# Reading a nanobody interface on a bacterial PDZ protein, change by change

The target is a PDZ domain-containing protein from an unclassified Bradyrhizobium; the sequence here may be only one domain of it. PDZ domains are small folds that often recognise the tail ends of other proteins.

Target sequence: MPTPGIAIVAASEAVAARLGTEGLIVVRTAPGSPAERAGIRGVDLSSGTLGDVITAADGKLVRRLSDLTDRIEQIGIGKPVRLSLRCEGGARDADVDIGRAH

The binder is a nanobody, a single antibody domain that reaches its target mainly through three loops, CDR1, CDR2 and CDR3. Its residues are numbered in order along the chain, not by an antibody scheme.

Starting binder sequence: EVQLQESGGGLVQAGGSLRLSCAASGRTSGLLLMGWFRQAPGKEREFVAEILLDGDITYYADSVKGRFTISRDNAKNTVYLQMNSLKPEDTAVYYCAAIQLGRNRYVYWGQGTQVTVSS

Computed backbone of the complex, before any changes:
Amino acid sequence: MPTPGIAIVAASEAVAARLGTEGLIVVRTAPGSPAERAGIRGVDLSSGTLGDVITAADGKLVRRLSDLTDRIEQIGIGKPVRLSLRCEGGARDADVDIGRAH
Amino acid sequence: EVQLQESGGGLVQAGGSLRLSCAASGRTSGLLLMGWFRQAPGKEREFVAEILLDGDITYYADSVKGRFTISRDNAKNTVYLQMNSLKPEDTAVYYCAAIQLGRNRYVYWGQGTQVTVSS
Repeated sequence: MPTPGIAIVAASEAVAARLGTEGLIVVRTAPGSPAERAGIRGVDLSSGTLGDVITAADGKLVRRLSDLTDRIEQIGIGKPVRLSLRCEGGARDADVDIGRAH
Repeated sequence: EVQLQESGGGLVQAGGSLRLSCAASGRTSGLLLMGWFRQAPGKEREFVAEILLDGDITYYADSVKGRFTISRDNAKNTVYLQMNSLKPEDTAVYYCAAIQLGRNRYVYWGQGTQVTVSS
């Protein structure tokens, strides 16, 4: 599902639950988006690389899309949100500027 | 194990249309993303289109936007590529691919179907 503000497409909560994943599975980032510029990666179909999973925003747990979008709405356009990410091999943080979806 | 079988390829004149199908069979639970790639002789395989099976969200290569449409049936095991306004540069072997998420991550590829667009 697309997210306004940082322009990612995430798998639904139902998919994440079925796969046993805690957090939002990023499927794709929009080209030229704040998420792409921050180095957030989606699923690569050709290689089978599972990209990033968003686990927290500004230290607050993210389990479903509304957790993320609520935080983004509180922060507002033009400011960053700190996302906690897990990927193959580890965890990291990324600062992502909040902007319009396009 | 998942098997992917493409069909619908063939010879068509420029400006024509074809519809490709990709049927997934076997242990298909956990399929997340399916899509189409193509490979012309002497070239590397390139992305064409993909569909997220959760919510039917699609993405296309720039070279096919507005001409090709990816979709699936409600059973979620068959994906289609409707190809309109075909051009000679669309000539390639078209491959279906899928990623399955479960305990492990698996990528599957079909055997390919030839599409030939004559001028």

The site mixes greasy and polar surface. Target Val27, Val43 and Leu45 form a hydrophobic patch, which meets binder Leu33, Leu52, Ala97 and Ile99. Nearby, the target's Gly48-Thr49-Leu50 loop faces binder Arg105, which also forms a salt bridge with target Glu88. On another side, binder Asp54 hydrogen-bonds to target Ser12, while Ile57 rests against target Val9 and Tyr59 against target Arg28.

All structures and outcomes below are computed, not measured: plausible predictions that no experiment has checked. Each variant is compared with the running best, the most favorable design found up to that point.

## Q100K + R105L

Both changes are in CDR3. Gln100 has no lasting contact with the target. Arg105 hydrogen-bonds to the backbone of target Gly48, lies along Gly48, Thr49 and Leu50, and pairs with Glu88.

The variant is a far poorer predicted binder, so the starting design remains the running best. The model finds no dependable placement for it, leaving no new contacts to read. Leucine cannot replace arginine's salt bridge or hydrogen bond, but whether that or the new lysine causes the trouble cannot be told from this pair.

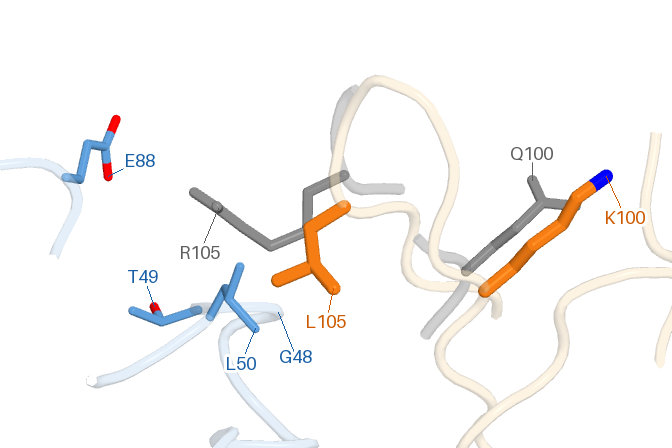
Close-up of Q100K + R105L, with the old side chains gray, the new ones orange and target residues Gly48, Thr49, Leu50 and Glu88 blue. Here and below, any dashes link polar atoms that lie close in one sampled model; only those that persist from model to model count as bonds in the text.

## G35F + A98Y

Gly35 in CDR1 and Ala98 in CDR3 are both small, and both only graze target Leu45. The two changes put a large aromatic ring at each position.

Predicted binding falls a long way, and the running best is unchanged. Again the model cannot place the variant reliably. Two bulky rings where there was almost no side chain probably crowd this area, though the pair does not show whether one alone would be tolerated.

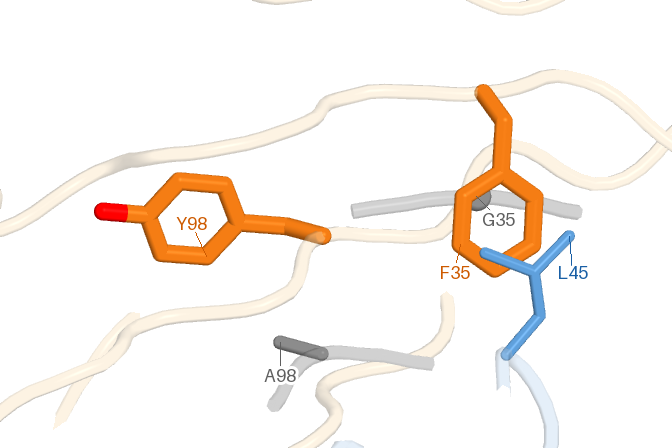
Close-up of G35F + A98Y, with target residue Leu45.

## G30N + L32F

These changes are in CDR1. Gly30 lies near target Arg18 without engaging it, and Leu32 only skims target Val15 and Val43.

This variant is a better predicted binder than the starting design and becomes the running best. Asn30 now hydrogen-bonds to Arg18 and rests against it, while Phe32 nestles among target Ala11, Val15, Val27 and Val43. Elsewhere, Tyr59 gains contact with target Pro31 and Ile99 gives up Val43. A larger, aromatic side chain plausibly covers the greasy patch more fully than leucine, but the gain belongs to the pair, since neither change is tested alone.

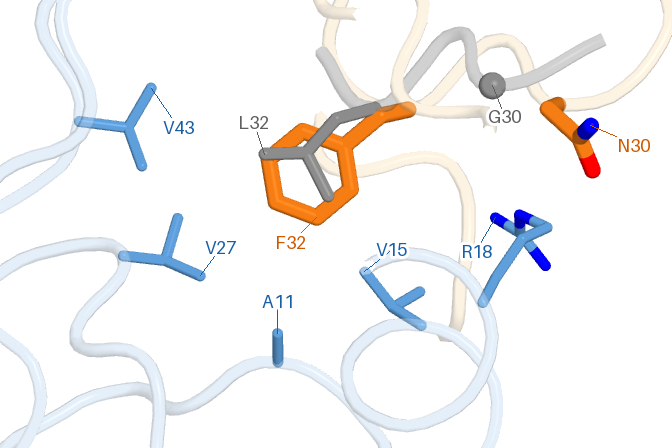
Close-up of G30N + L32F, with target residues Ala11, Val15, Arg18, Val27 and Val43.

## G102S

Gly102, in CDR3, passes close to target Arg18 and Leu19 without a firm contact. Serine adds a small polar side chain.

Against the running best, this is a poorer predicted binder, and it is not carried forward. Ser102 merely brushes Leu19. Meanwhile Asn30 no longer rests against Arg18, Leu101 loses Leu50, and Arg105 loses its hydrogen bond to the Gly48 backbone. The added side chain finds no firm partner of its own and may disturb its neighbors.

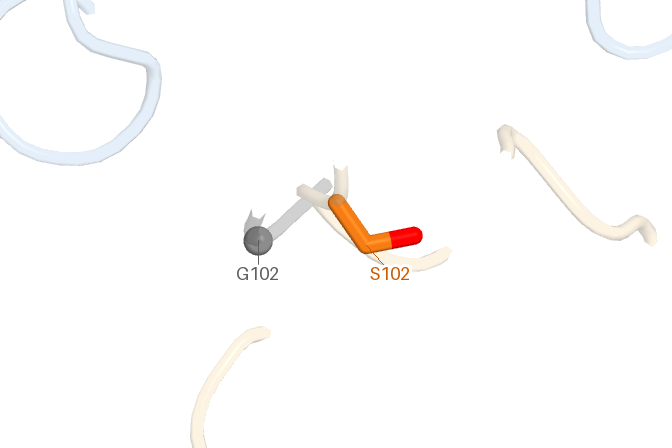
Close-up of G102S, with the old binder laid onto the new pose and no target residue close enough to be drawn.

## N30G + V107D

The first change returns position 30 to glycine, removing the side chain that hydrogen-bonds to target Arg18. The second replaces Val107, a CDR3 residue lying against target Gly48, with a negatively charged aspartate.

The result is a far poorer predicted binder; the running best stands. No trustworthy placement emerges. The starting design also had Gly30 and could still be placed, so the charge at 107 is the likelier problem, but this variant does not isolate it.

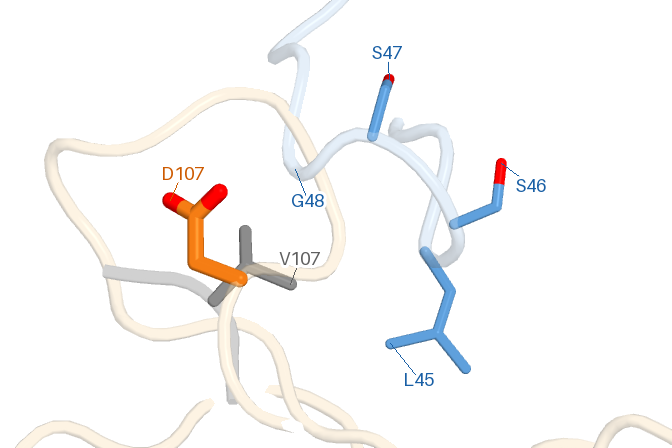
Close-up of V107D, with the variant laid onto the earlier design's pose and target residues Leu45, Ser46, Ser47 and Gly48.

## R103W

Arg103, in CDR3, makes only glancing contact with target Arg18. Tryptophan swaps its charge for a broad aromatic ring.

The model rates this variant a far poorer predicted binder, and the running best is kept. Trp103 does reach target Leu50, and Asp54 gains a hydrogen bond to the Ser12 backbone. However, Asn30 stops resting against Arg18, and Arg105 loses both its hydrogen bond to the Gly48 backbone and its packing there. The bulky ring may win its contact by pushing useful neighbors aside.

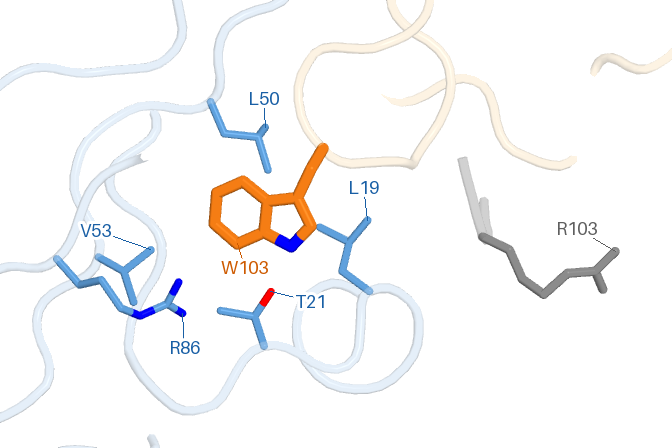
Close-up of R103W, with the old binder laid onto the new pose and target residues Leu19, Thr21, Leu50, Val53 and Arg86.

## L101V

Leu101 sits in CDR3, where its side chain covers target Leu19 and Leu50 and its backbone hydrogen-bonds to Arg18. Valine is also greasy, but smaller.

This is a better predicted binder and the new running best. Val101 keeps the backbone hydrogen bond and the contact with Leu19, and exchanges Leu50 for Val15. Arg105 loses its salt bridge with Glu88, so the design improves without that link. The more compact side chain may simply fit better here; the contacts alone do not account for the gain.

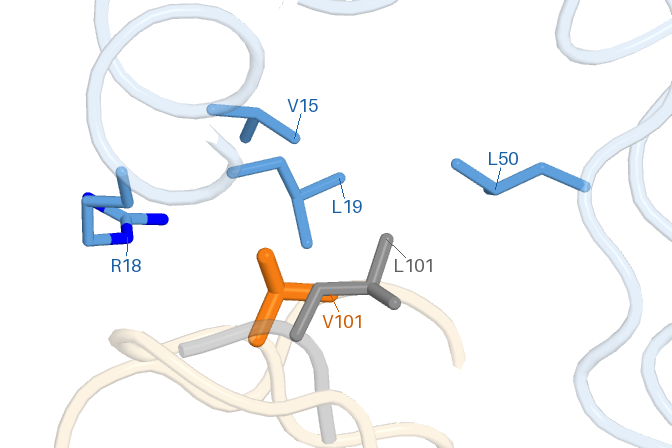
Close-up of L101V, with target residues Val15, Arg18, Leu19 and Leu50.

## L52I

Leu52, in CDR2, lies against target Val27. Isoleucine has the same size and greasiness but a different shape.

The variant is a poorer predicted binder, and Leu52 stays in the running best. Yet Ile52 touches both Val9 and Val27, and Tyr59 also gains Val9. The contacts therefore do not explain the drop. A subtle mismatch in shape is possible, but nothing here demonstrates it.

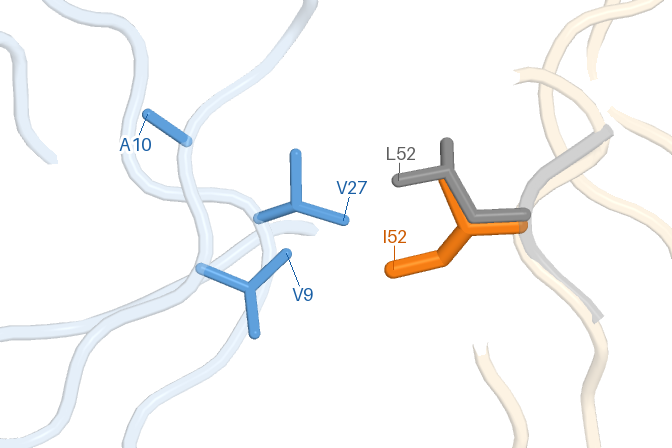
Close-up of L52I, with target residues Val9, Ala10 and Val27.

## I57L + R105T

Ile57, in CDR2, rests against target Val9. Arg105, in CDR3, contacts Leu50 and hydrogen-bonds to the Gly48 backbone. The changes bring in leucine and the much shorter threonine.

Together they give a poorer predicted binder, leaving the running best as it was. Leu57 touches Met1, Pro2 and Val9 only lightly. Thr105 keeps Leu50 but loses the hydrogen bond, while Val107 gains contact with Gly48. Weaker packing at 57 and the lost hydrogen bond at 105 could each contribute; the variant cannot divide the blame.

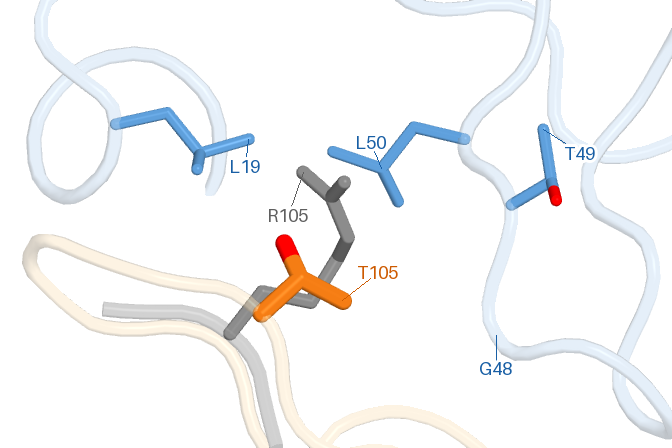
Close-up of R105T, with target residues Leu19, Gly48, Thr49 and Leu50.

## V107T

In the running best, Val107 lies against target Ser47. Threonine is similar in size but carries a hydroxyl group.

Despite new hydrogen bonds, this is a poorer predicted binder, and Val107 is retained. The Thr107 side chain bonds to the backbone of Leu45, Ser46 and Gly48; Asp54 gains Val15, and Val101 gains Arg18 packing. In exchange, Asn30 loses its packing on Arg18, Val101 its backbone hydrogen bond to Arg18, and Arg105 its hydrogen bond to Gly48. A polar group must also give up water to enter an interface, which may offset what it gains.

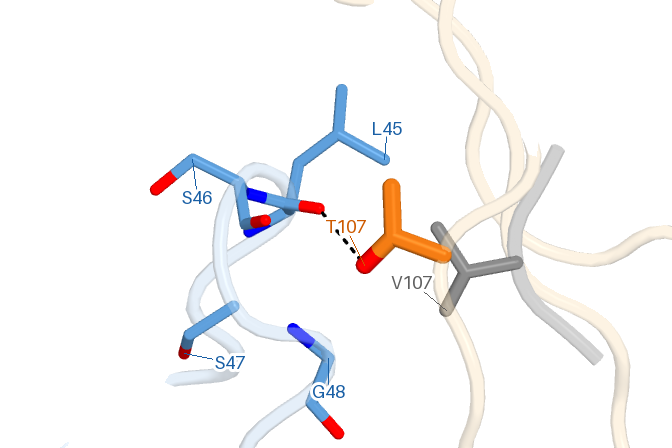
Close-up of V107T, with target residues Leu45, Ser46, Ser47 and Gly48.

## F32V + R105F

Phe32 covers target Ala11, Val15, Val27 and Val43. Arg105 still contacts Leu50 and hydrogen-bonds to the Gly48 backbone. One change shrinks a greasy side chain; the other puts an aromatic ring in place of a charge.

The combination is a far poorer predicted binder and is dropped. With no reliable placement, there are no new contacts to interpret. Valine is too small to cover what phenylalanine covers, which may matter, but the effect of Phe105 cannot be separated from it.

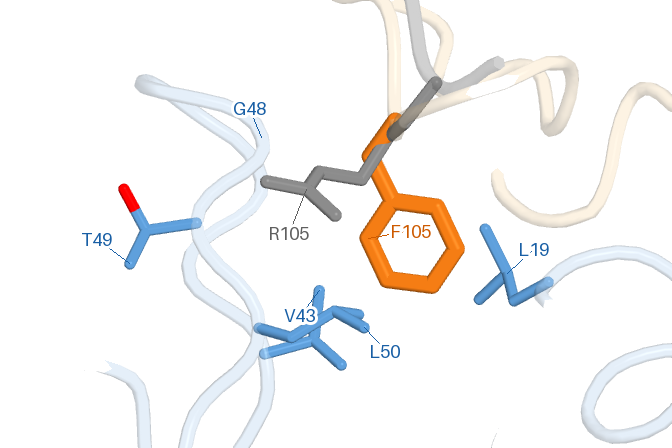
Close-up of R105F, with the variant laid onto the earlier design's pose and target residues Leu19, Val43, Gly48, Thr49 and Leu50.

## G55L + R105L

Gly55, in CDR2, has no lasting contact with the target. Arg105 has the same contacts as before. Both positions become leucine.

Here the prediction moves up: this is a better predicted binder and the new running best. Leu55 reaches target Met1, and Leu105 settles against Leu19, Gly48 and Leu50. Val101 gains packing on Arg18 but loses its backbone hydrogen bond there, and Val107 gains Gly48. Added greasy contact is a reasonable explanation, with credit shared by the pair. R105L also appeared in the failed Q100K pair, so leucine at 105 is not harmful in every setting.

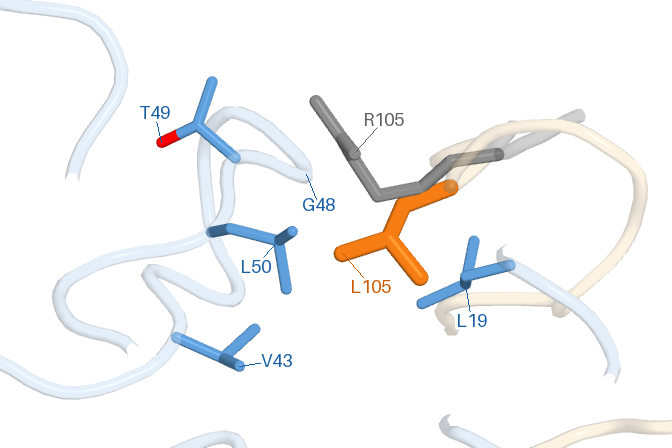
Close-up of R105L, with target residues Leu19, Val43, Gly48, Thr49 and Leu50.

## V107T with Leu55 and Leu105 in place

The same change is now made in the new running best, where Val107 touches both Ser47 and Gly48.

Once more, threonine makes a poorer predicted binder, and valine stays. Thr107 hydrogen-bonds to the backbone of Leu45 and Gly48 and rests against Ser46. Leu33 shifts from Leu45 to Val43, Leu55 loses Met1, and Ile57 loses Pro2. The cost of burying a polar group remains a plausible reason, now seen in two backgrounds.

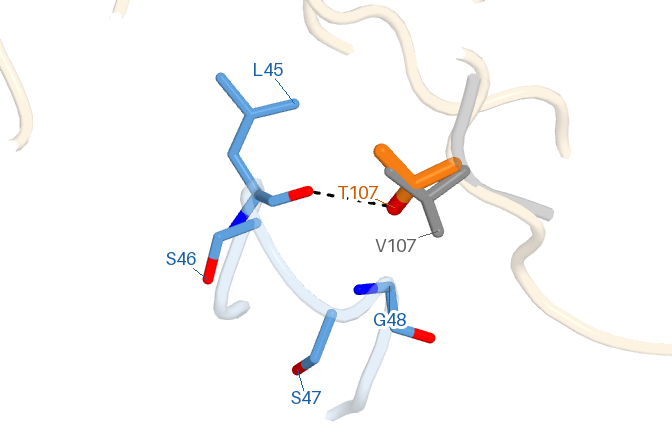
Close-up of V107T in the newer background, with target residues Leu45, Ser46, Ser47 and Gly48.

## L33I + V107T

Leu33, in CDR1, rests against target Leu45, and Val107 against Ser47 and Gly48. Isoleucine at 33 now accompanies threonine at 107.

The pair is a far poorer predicted binder, and the running best holds. The model offers no dependable placement. V107T alone costs less in this same background, so the combination is worse than that change by itself, for reasons the contacts cannot show.

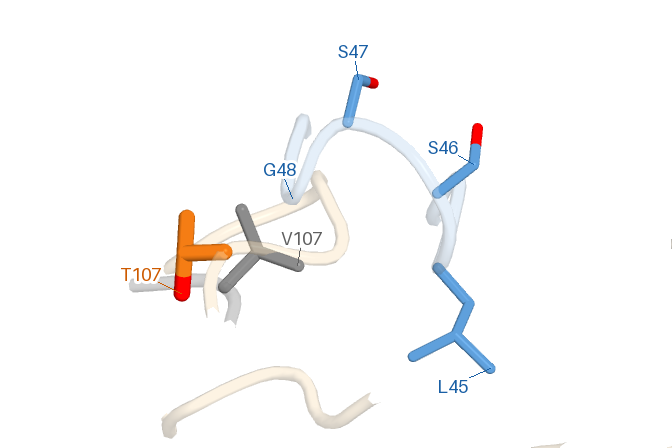
Close-up of V107T, with the variant laid onto the earlier design's pose and target residues Leu45, Ser46, Ser47 and Gly48.

## I99L + V107T

Ile99, in CDR3, lies against target Leu45 and Gly48. Leucine replaces it, again alongside threonine at 107.

This too is a poorer predicted binder, and it is set aside. Leu99 keeps the contacts of Ile99, while Thr107 hydrogen-bonds to the backbone of Leu45 and Gly48 and touches Leu45 and Ser46. Leu105 gains Thr49, but Leu55 loses Met1, Ile57 loses Pro2 and Tyr59 loses Pro31. Since V107T alone also lowers the prediction, threonine probably accounts for much of the drop.

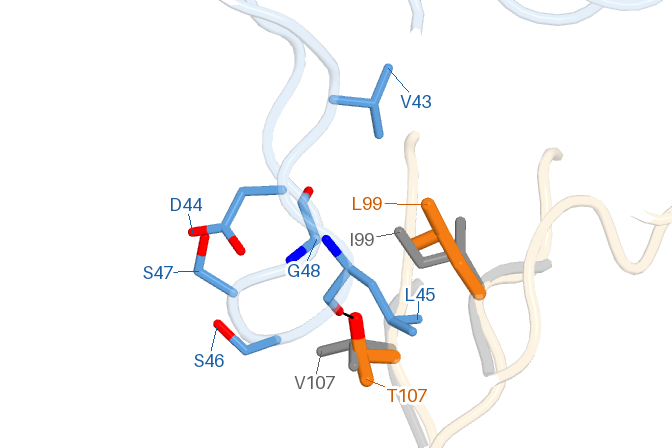
Close-up of I99L + V107T, with target residues Val43, Asp44, Leu45, Ser46, Ser47 and Gly48.

## L33I + I99L

Leu33 rests against Leu45, and Ile99 against Leu45 and Gly48. The two changes exchange one greasy shape for the other at each position, with Val107 intact.

The variant is about as good a predicted binder as the running best, which is kept. Ile33 touches Val43 and Leu45, while Leu99 keeps only Gly48. Leu105 gains Thr49; Phe32 loses Ala11 and Val43, and Tyr59 loses Pro31. With size and greasiness preserved, gains and losses may roughly balance.

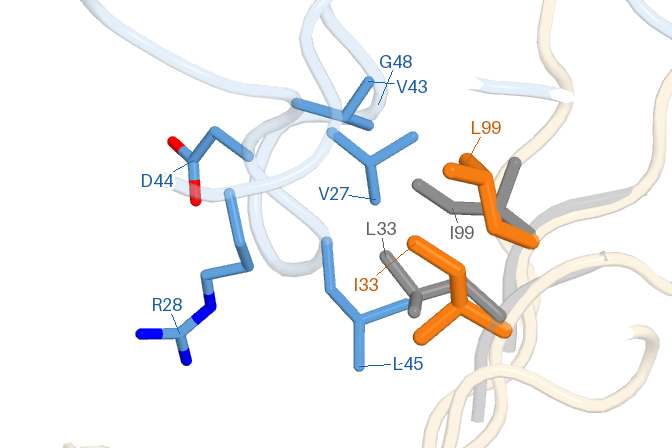
Close-up of L33I + I99L, with target residues Val27, Arg28, Val43, Asp44, Leu45 and Gly48.

## D54Y

Asp54, in CDR2, now only skims target Ser12. Tyrosine is larger and aromatic, and lacks the negative charge.

It makes a poorer predicted binder, so Asp54 remains. Tyr54 gains contact with Met1 and Ser12, while Leu33 shifts from Leu45 to Val43. The added contact does not explain the decline; the shift at Leu33 may be a sign of strain, but that is uncertain.

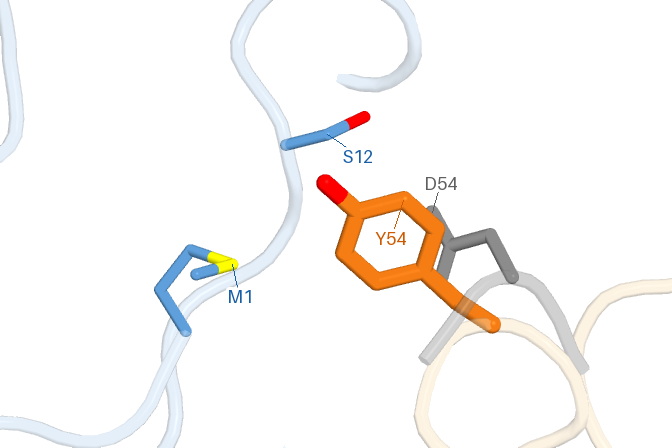
Close-up of D54Y, with target residues Met1 and Ser12.

## The overall best design

The overall best is the running best formed by G55L + R105L, which also carries G30N, L32F and L101V. It is a far better predicted binder than the starting design, and the model is confident of its interface.

Final binder sequence: EVQLQESGGGLVQAGGSLRLSCAASGRTSNLFLMGWFRQAPGKEREFVAEILLDLDITYYADSVKGRFTISRDNAKNTVYLQMNSLKPEDTAVYYCAAIQVGRNLYVYWGQGTQVTVSS

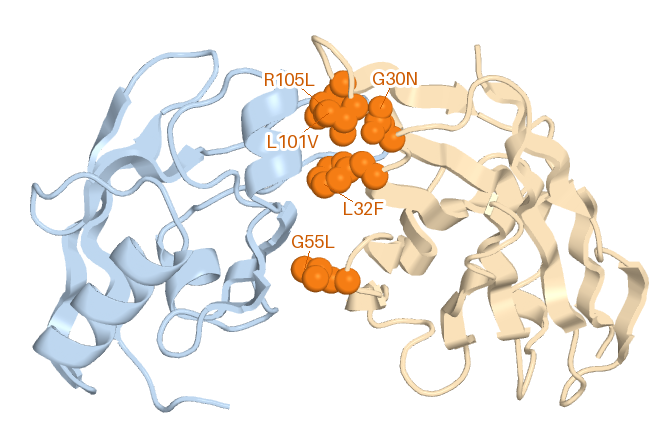
The whole final complex, with the target pale blue, the binder pale orange and the side chains that differ from the start shown as orange spheres.

## What this target wants from a binder

The predictions favor a greasy core with a few well-placed polar contacts. Phe32 covers target Ala11, Val15, Val27 and Val43, and Leu33, Ala97 and Ile99 gather around Leu45. Positions 33 and 99 need medium-sized greasy side chains; swapping leucine and isoleucine at both together is roughly neutral. Position 52 is fussier, favoring leucine over isoleucine.

At the edges, Asn30 suits target Arg18, Glu50 forms a salt bridge with Arg28, and Tyr59 lies against Arg28 and Pro31. Asn30 and Phe32 arrived together, so their separate worth is unknown. The same holds for Leu55, which meets Met1, and Leu105, which meets Leu19, Gly48 and Leu50. Ile57 suits Pro2 and Val9, though its replacement by leucine was tried only alongside another change.

In CDR3, compact Val101 is favored over leucine beside Val15, Arg18 and Leu19. Val107 should stay greasy: threonine lowers the prediction each time, even when it forms hydrogen bonds, and aspartate appears only in a variant that fares much worse.

The predictions also advise against serine at 102, tryptophan at 103 and tyrosine at 54. Large aromatic residues at 35 and 98 are best avoided as a pair, while lysine at 100 and phenylalanine at 105 remain suspect rather than settled. The broader lesson is that a new contact helps only if the rest of the interface can accommodate it.